The target is a dehydrogenase from Thiopseudomonas alkaliphila.

Target sequence: MSDSYLQHQLSLLAHVRTVLQAVAEQEIELMPEGNSELFIERFDEMVAELQQSQADLYLGQEIICQIFQRYPQIAHLVPRDLLWFFGGDCLHYMPDAEIELFQQLEDRRFAALEQGESFDWATEVELLFMPVLTAKQ

Starting binder: SRIDYQELYMRLNRIKYRLLRKVRKPENAEELKEFYRRQTERLNRIREAIREDPDELPEDELEDLLDDVRELLFEIYEAIKEIENQ

Co-folded model of the target and the binder:
């Protein structure tokens, strides 16, 4: 996995982690015996595993899907980019039109990687979700 | 190579899920379900071969497995394109 691509996803996961920490602090106050601390431990395990050379994405798929099931009130704070990144059952939460847009970006990224060229995924994702400023043909 | 197994696996896993969404439509018969099952079984065998001992795989064997993943990717992508042109 390319360094910049992985670092982008890790930065998004760091943001999600701050959101989960805030939820855990609220949950402990309201329901002290809740399992939010265990969930954050699993989240941190997933992030650590992701940095290994042969990491698979299964734990991340499970964790991200559990956010949508357990904490629907913060699901909208999960970047769409991460749903695409982990794939699998995470794609359940993406409409077909959104999946098609991410597939086009991935096709361009993959072609660039095969030619030994750089691809600025973070910038291209931002451009994808700026329809007011993007010219159409 | 510049593309490692994780990159190919991520791309393949996403496109495999897209195929699954197409297969579940009622007009897409047992042929597509069987194709999906076969590609999933192929991927699982590749994953097991790499995970059991990735550091002990000779470089030529790893490249052969990566070529198998590339072939799998093209086959599934072509199947999705065929379905989407209906």
């Amino acid at each position: 996995m390319s360094d910049s691509y992985l670092q982008h996803q890790l930065s998004l996961l760091a943001h999600v982690r701050t959101v989960l920490q805030a939820v855990a602090e609220q949950e402990i106050e309201l329901m002290p015996e809740g399992n939010s601390e265990l969930f954050i431990e699993r989240f941190d395990e997933m992030v650590a595993e992701l940095q290994q050379s042969q990491a698979d994405l299964y734990l991340g798929q499970e964790i991200i899907c559990q956010i949508f099931q357990r904490y629907p009130q913060i699901a909208h704070l999960v970047p769409r980019d991460l749903l695409w990144f982990f794939g699998g059952d995470c794609l359940h939460y993406m409409p077909d039109a959104e999946i098609e847009l991410f597939q086009q970006l991935e096709d361009r990224r993959f072609a660039a990687l095969e030619q030994g060229e750089s691809f600025d995924w973070a910038t291209e994702v931002e451009l994808l979700f700026m329809p007011v400023l993007t010219a159409k043909q | 190579s510049r593309i490692d197994y994780q990159e190919l696996y991520m791309r393949l896993n996403r496109i495999k899920y897209r195929l699954l969404r197409k297969v579940r439509k009622p007009e897409n018969a047992e042929e597509l379900k069987e194709f999906y099952r076969r590609q999933t079984e192929r991927l699982n065998r590749i994953r097991e071969a790499i995970r059991e001992d990735p550091d002990e795989l000779p470089e030529d064997e790893l490249e052969d497995l990566l070529d198998d993943v590339r072939e799998l990717l093209f086959e599934i992508y072509e199947a999705i394109k065929e379905i989407e042109n209906q």

All structures and binding outcomes here are computed predictions, not measurements.

Q: In what direction, if any, would L to F at binder position 73 move predicted binding?

A: Upward. On helix 3, L73 has no stable contact with the target, while F73 just reaches target Q103 and D107. The larger ring may fill space at the interface's edge, though the contact is light. This mutant becomes the running best.

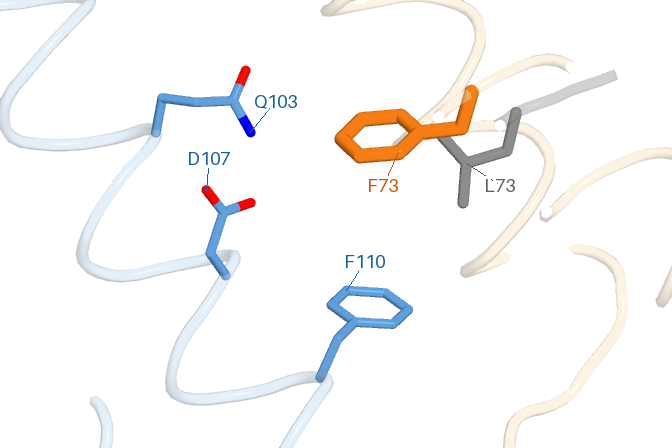
L to F at 73 near target Q103, D107 and F110, with the old side chain gray, the new one orange and target residues blue. Each close-up shows one of several predicted models, with close polar atoms joined by dashes; the discussion ignores those that don't recur across predictions.

Q: What is the predicted verdict on R to N at 11, R to M at 14 and R to L at 47?

A: Highly detrimental, with no reliable placement on the target. On helix 1, R11 forms salt bridges with target E106 and D107. R14 pairs with E106 too, and hydrogen-bonds to the backbone of target W84 and F85. Neutral replacements cannot supply that charge, a likelier cause than the change to R47, which only grazes the target from helix 2.

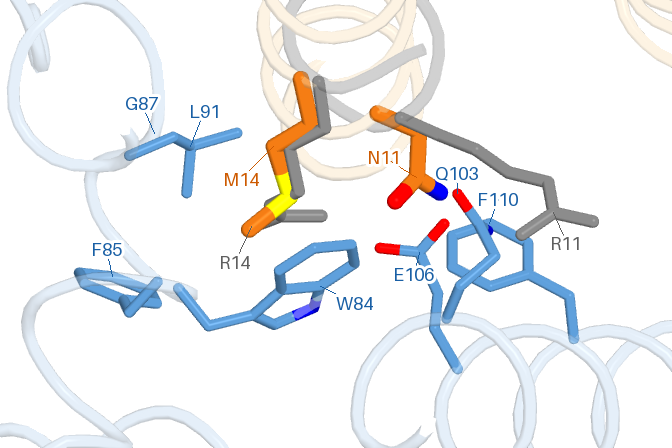
R to M at 14 and R to N at 11, overlaid on the earlier pose near target W84, F85, E106 and F110.

Q: Is the mutant with Q to I at 6 predicted to outperform the running best?

A: No, it underperforms. Q6, on helix 1, hydrogen-bonds to the backbone of target A55. Isoleucine rests against A55 but has no polar group to keep the bond, which may be the cost.

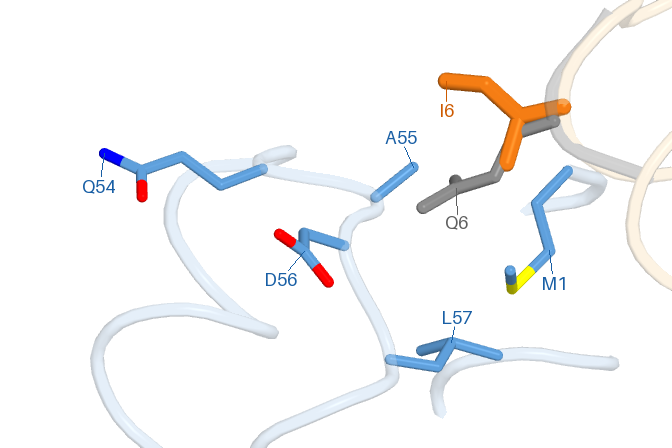
Q to I at 6 beside target Q54, A55 and L57.

Q: Would one anticipate a drop in predicted binding from D to I at 4, E to F at 7 and Y to E at 17?

A: Yes, a large drop is predicted, and the docking becomes uncertain. D4, in the opening loop, and E7, on helix 1, hydrogen-bond to the backbone of target M1 and S2 respectively, and E7 pairs with target R109. Hydrophobic side chains can do neither. Further along helix 1, the ring lying against target G88 gives way to an acid near target D89. Any of these could hurt.

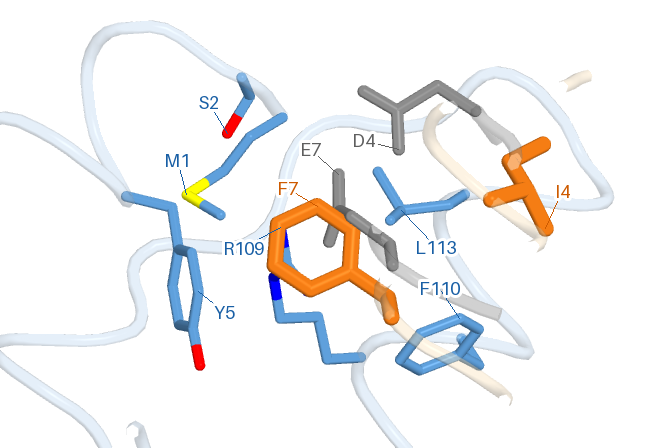
E to F at 7 and D to I at 4, overlaid on the earlier pose near target M1, S2 and R109.

Q: Is predicted binding increased, decreased or unchanged by R to N at 2 and Y to F at 9?

A: Increased. In the opening loop, R2 has no lasting contact, while N2 brushes target L113 and G116. On helix 1, F9 gives up the hydrogen bond and packing that Y9 had with target Y58. Elsewhere, binder Y77 gains packing against target D107. These shifts do not clearly explain the gain, but both changes carry forward.

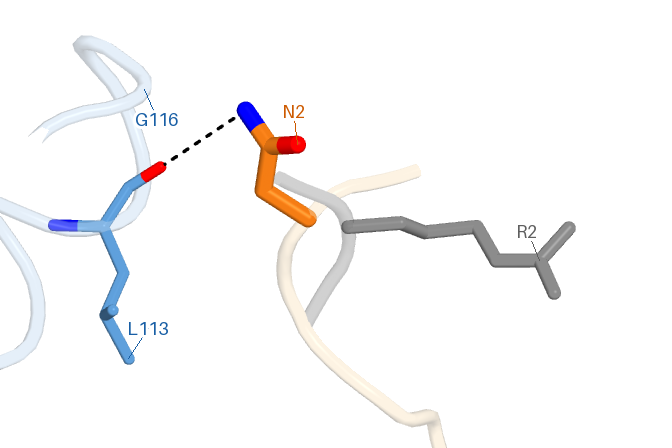
R to N at 2 near target L113 and G116.

Q: Which way would R to Q at 11 and Y to H at 17 move predicted binding?

A: Sharply downward, leaving no trustworthy binding mode. Glutamine lacks the charge R11 offers target E106 and D107, while histidine shrinks the ring lying on target G88, D89 and L91. The lost charge is a plausible cause, but this mutant cannot separate the two.

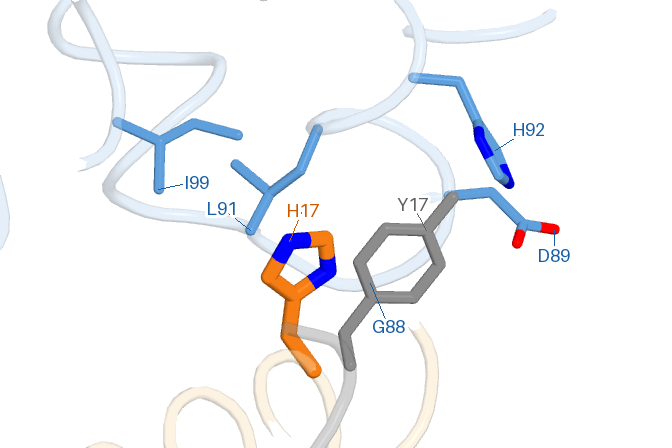
Y to H at 17 near target G88, D89 and L91.

Q: What is the computed verdict on R to K at 18, R to K at 70 and Y to F at 77?

A: Very detrimental, and the model cannot settle on a complex. R18, on helix 1, lies against target I99 and hydrogen-bonds to Q103. On helix 3, R70 pairs with target E114, and Y77 hydrogen-bonds to D107. Lysine keeps the charge but has less reach, and phenylalanine lacks the hydroxyl, so small losses may add up.

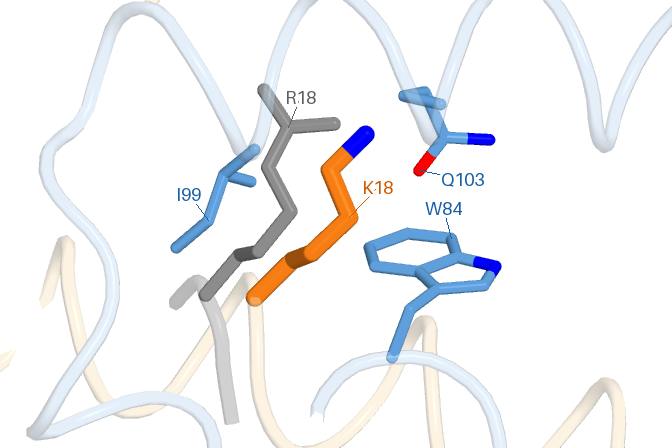
R to K at 18 near target W84, I99 and Q103.

Q: Does the mutant with Q to M at 6 beat the running best in predicted binding?

A: No, it falls far short. Q6 now only grazes target A55, and M6 skims target S53, Q54 and A55. Further away, binder R18 and Y77 lose packing on target Q103, and binder R21 loses it on I99. The binder may have shifted, since the local contacts explain little.

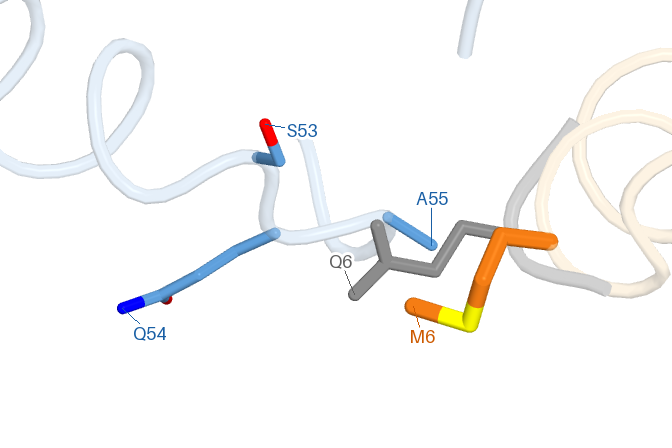
Q to M at 6 beside target S53, Q54 and A55.

Q: Is the mutant with Q to M at 6 and N to S at 13 expected to bind less well than the running best?

A: Yes, its predicted binding is far weaker. M6 now nestles against target M1, A55, L57 and F85. On helix 1, S13 hydrogen-bonds to the backbone at target F86 and G88, where N13 had no stable contact. But binder R11 loses its salt bridge to target E106, binder E7 comes near that same acid, and binder R14 loses packing on target F85. The new contacts seem to come at the expense of more valuable ones.

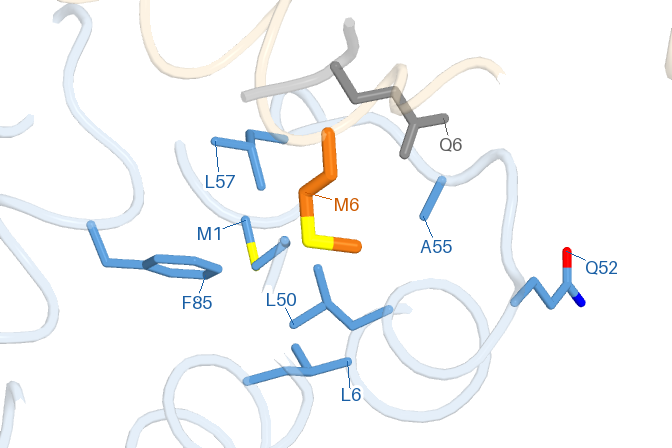
Q to M at 6 among target M1, A55, L57 and F85.

Q: How would you classify the predicted effect on binding of I to L at 3?

A: Decreased. From the opening loop, I3 sits against target F110, L113 and E114. L3 holds none of these contacts, and binder R70 loses its salt bridge to E114. The two side chains are the same size, so isoleucine's branching probably suits this patch better.

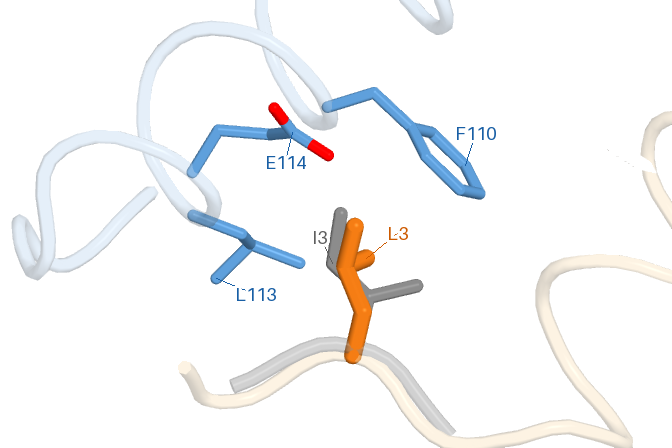
I to L at 3 near target F110, L113 and E114.

Q: Where would D to V at 4, R to W at 11 and I to L at 15 send predicted binding?

A: Far downward, with no dependable docking. Valine cannot keep D4's hydrogen bond to target M1, and tryptophan puts neutral bulk where R11 meets target E106 and D107. I15, on helix 1, only brushes target Q103, making it a less obvious suspect.

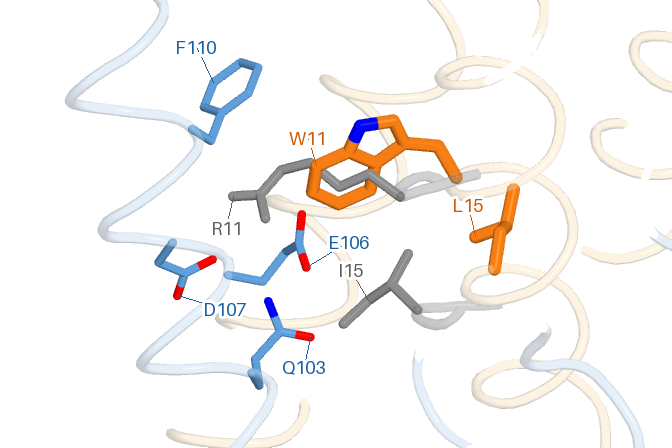
R to W at 11 and I to L at 15 near target Q103, E106, D107 and F110.

Q: What is the modelled verdict on M to G at 10, R to Q at 11 and Y to F at 17?

A: Strongly detrimental, and the binder's position is left in doubt. M10, on helix 1, fits against target M1, L57 and F85. Glycine removes that side chain and tends to loosen helices. R11's charge goes too, so little can be learned about removing the hydroxyl from Y17.

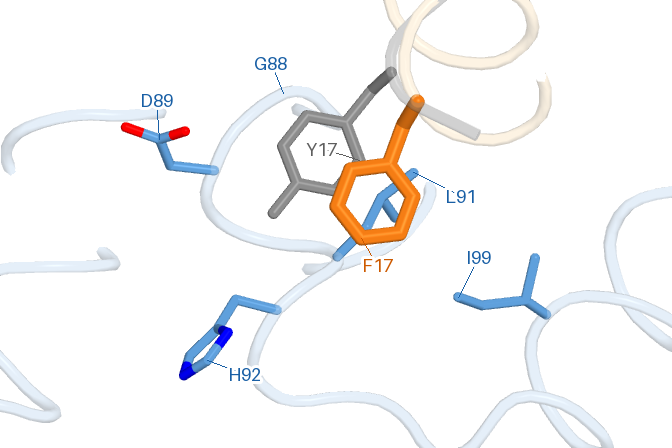
Y to F at 17 near target G88, D89 and L91.

Q: Is the mutant with E to D at 7, L to F at 8 and R to Y at 18 predicted to outperform the running best?

A: No, it does far worse and finds no convincing placement. Aspartate may be too short for E7's links to target M1, S2 and R109. Phenylalanine adds bulk on helix 1 where L8 grazes target F110, and tyrosine may not reproduce R18's fit against target I99 and Q103.

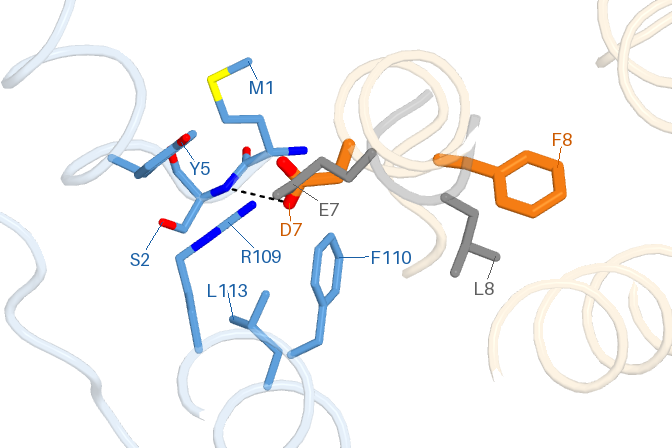
E to D at 7 and L to F at 8 near target M1, S2, R109 and F110.

Q: Should we anticipate poorer predicted binding from Q to R at 6 and M to V at 10?

A: Yes, much poorer. R6 leans more fully on target A55, but V10 keeps only target L57, losing M1 and F85. Valine is probably too short for this hydrophobic patch. Binder Y17 gains a hydrogen bond to target D89, while binder Y77 loses packing on D107.

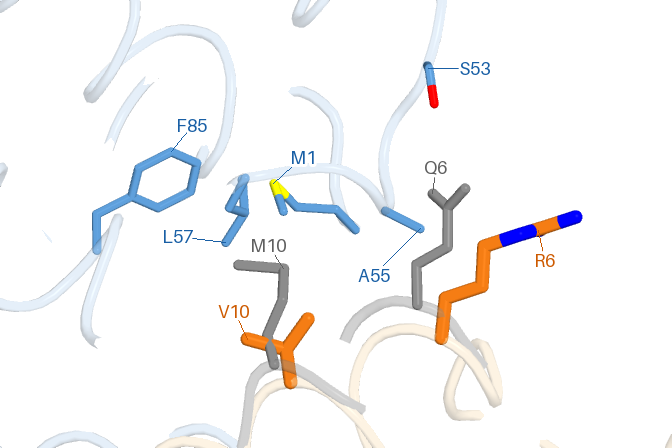
M to V at 10 and Q to R at 6 near target M1, A55, L57 and F85.

Q: Do Q to Y at 6, R to Y at 11 and Y to R at 77 increase predicted binding, decrease it or leave it unchanged?

A: They decrease it greatly, and no reliable complex emerges. A large ring arrives beside target A55, while R11 and Y77, which both contact target D107, trade side chains. A positive charge on helix 3 apparently cannot rescue this combination.

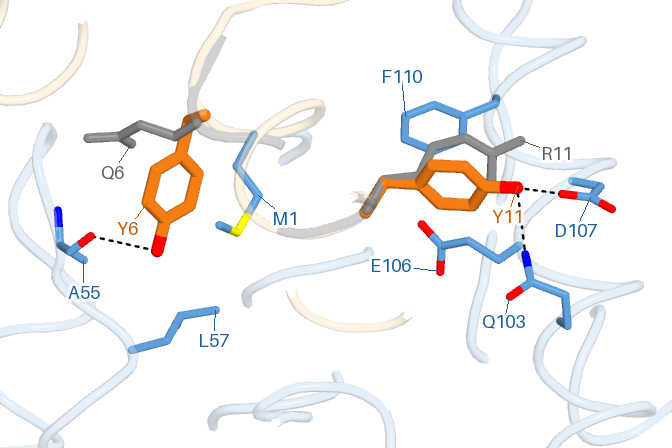
R to Y at 11 and Q to Y at 6 near target A55, E106, D107 and F110.

Q: In what direction would E to K at 7 and R to W at 11 shift predicted binding?

A: Steeply downward, with the docking unresolved. Lysine puts a positive charge where E7 paired with target R109, and tryptophan cannot form R11's salt bridges to target E106 and D107. Both changes plausibly spoil the charge match.

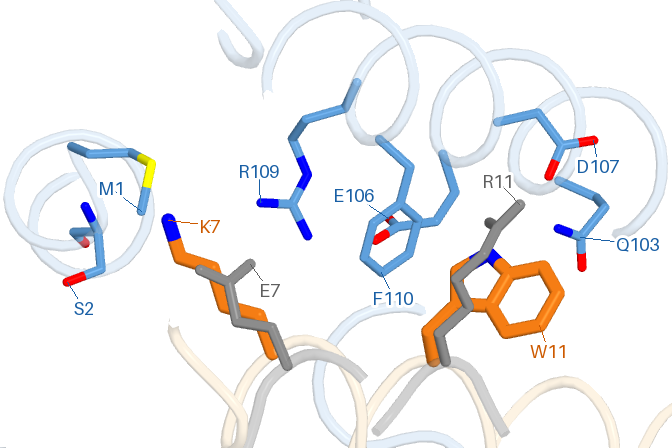
R to W at 11 and E to K at 7 near target E106, D107 and R109.

Q: What is the predicted verdict on Q to D at 6 and R to W at 21?

A: Detrimental. On helix 1, R21 pairs with target D96 and hydrogen-bonds to the backbone of target L91 and M94. W21 instead rests on target D89 and H92, while D6 settles against target Q54 and A55. Binder K22 takes over D96, and binder R18 and Y77 gain links to target E100, but Y77 loses its bond to D107. The rearranged network seems a poorer substitute.

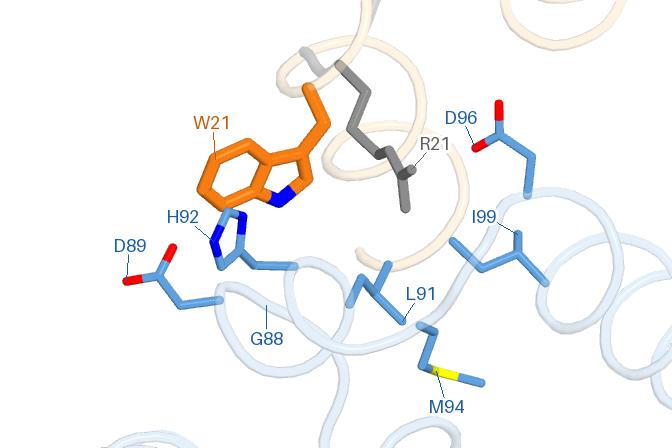
R to W at 21 near target D89, H92 and D96.

Q: Does the mutant with Q to M at 6, Y to H at 17 and R to E at 37 outperform the running best in predicted binding?

A: Yes, it does. H17 keeps the packing on target G88, D89 and L91 and adds a hydrogen bond to G88's backbone, while binder D4 gains packing on target M1. M6 only grazes target A55, and position 37, on helix 2, has no stable target contact before or after. The new bond may help, but no change can take sole credit. M6 fared badly alone, and H17 did so alongside the loss of R11, so context matters. All three changes carry forward.

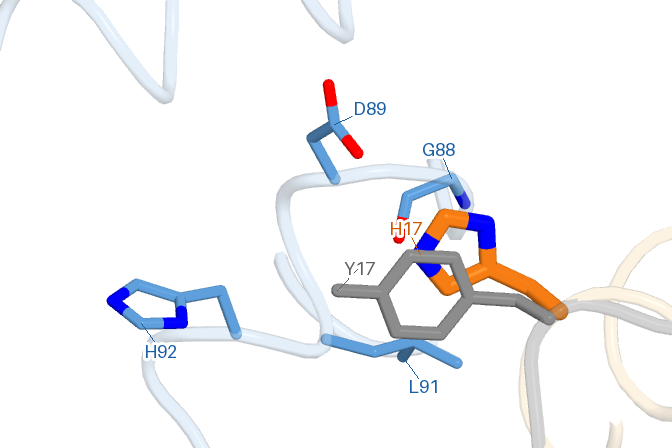
Y to H at 17 beside target G88, D89, L91 and H92.

This mutant is the overall best, with a confidently modelled interface and far better predicted binding than the start. It carries N2, M6, F9, H17, E37 and F73.

Final binder: SNIDYMELFMRLNRIKHRLLRKVRKPENAEELKEFYERQTERLNRIREAIREDPDELPEDELEDLLDDVRELFFEIYEAIKEIENQ

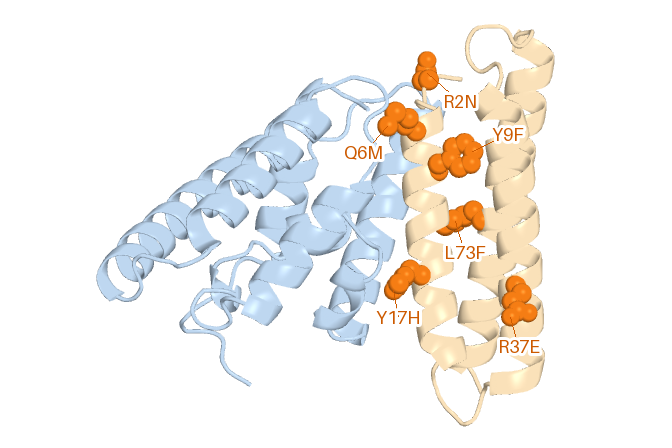
The final complex, with the target pale blue, the binder pale orange and side chains that differ from the start as orange spheres.

The predictions favor a binder whose helix 1 matches the target's charges: arginines at 11 and 14 for target E106 and D107, arginine at 21 for D96, and glutamate at 7 for R109. Binder D4, R18, R70 and Y77 add polar links to target M1, Q103, E114 and D107 respectively. These positions were only changed in combination, so their individual importance is inferred.

For packing, the predictions favor isoleucine at 3 against target F110 and L113, a long hydrophobic side chain at 10 against M1, L57 and F85, and phenylalanine at 73 near Q103 and D107. Position 17 suits a ring over target G88, with histidine able to bond to the backbone. They argue against removing the charge at 11, shortening the side chain at 10, using leucine at 3, making position 6 hydrophobic on its own, or adding contacts that displace the central salt bridges.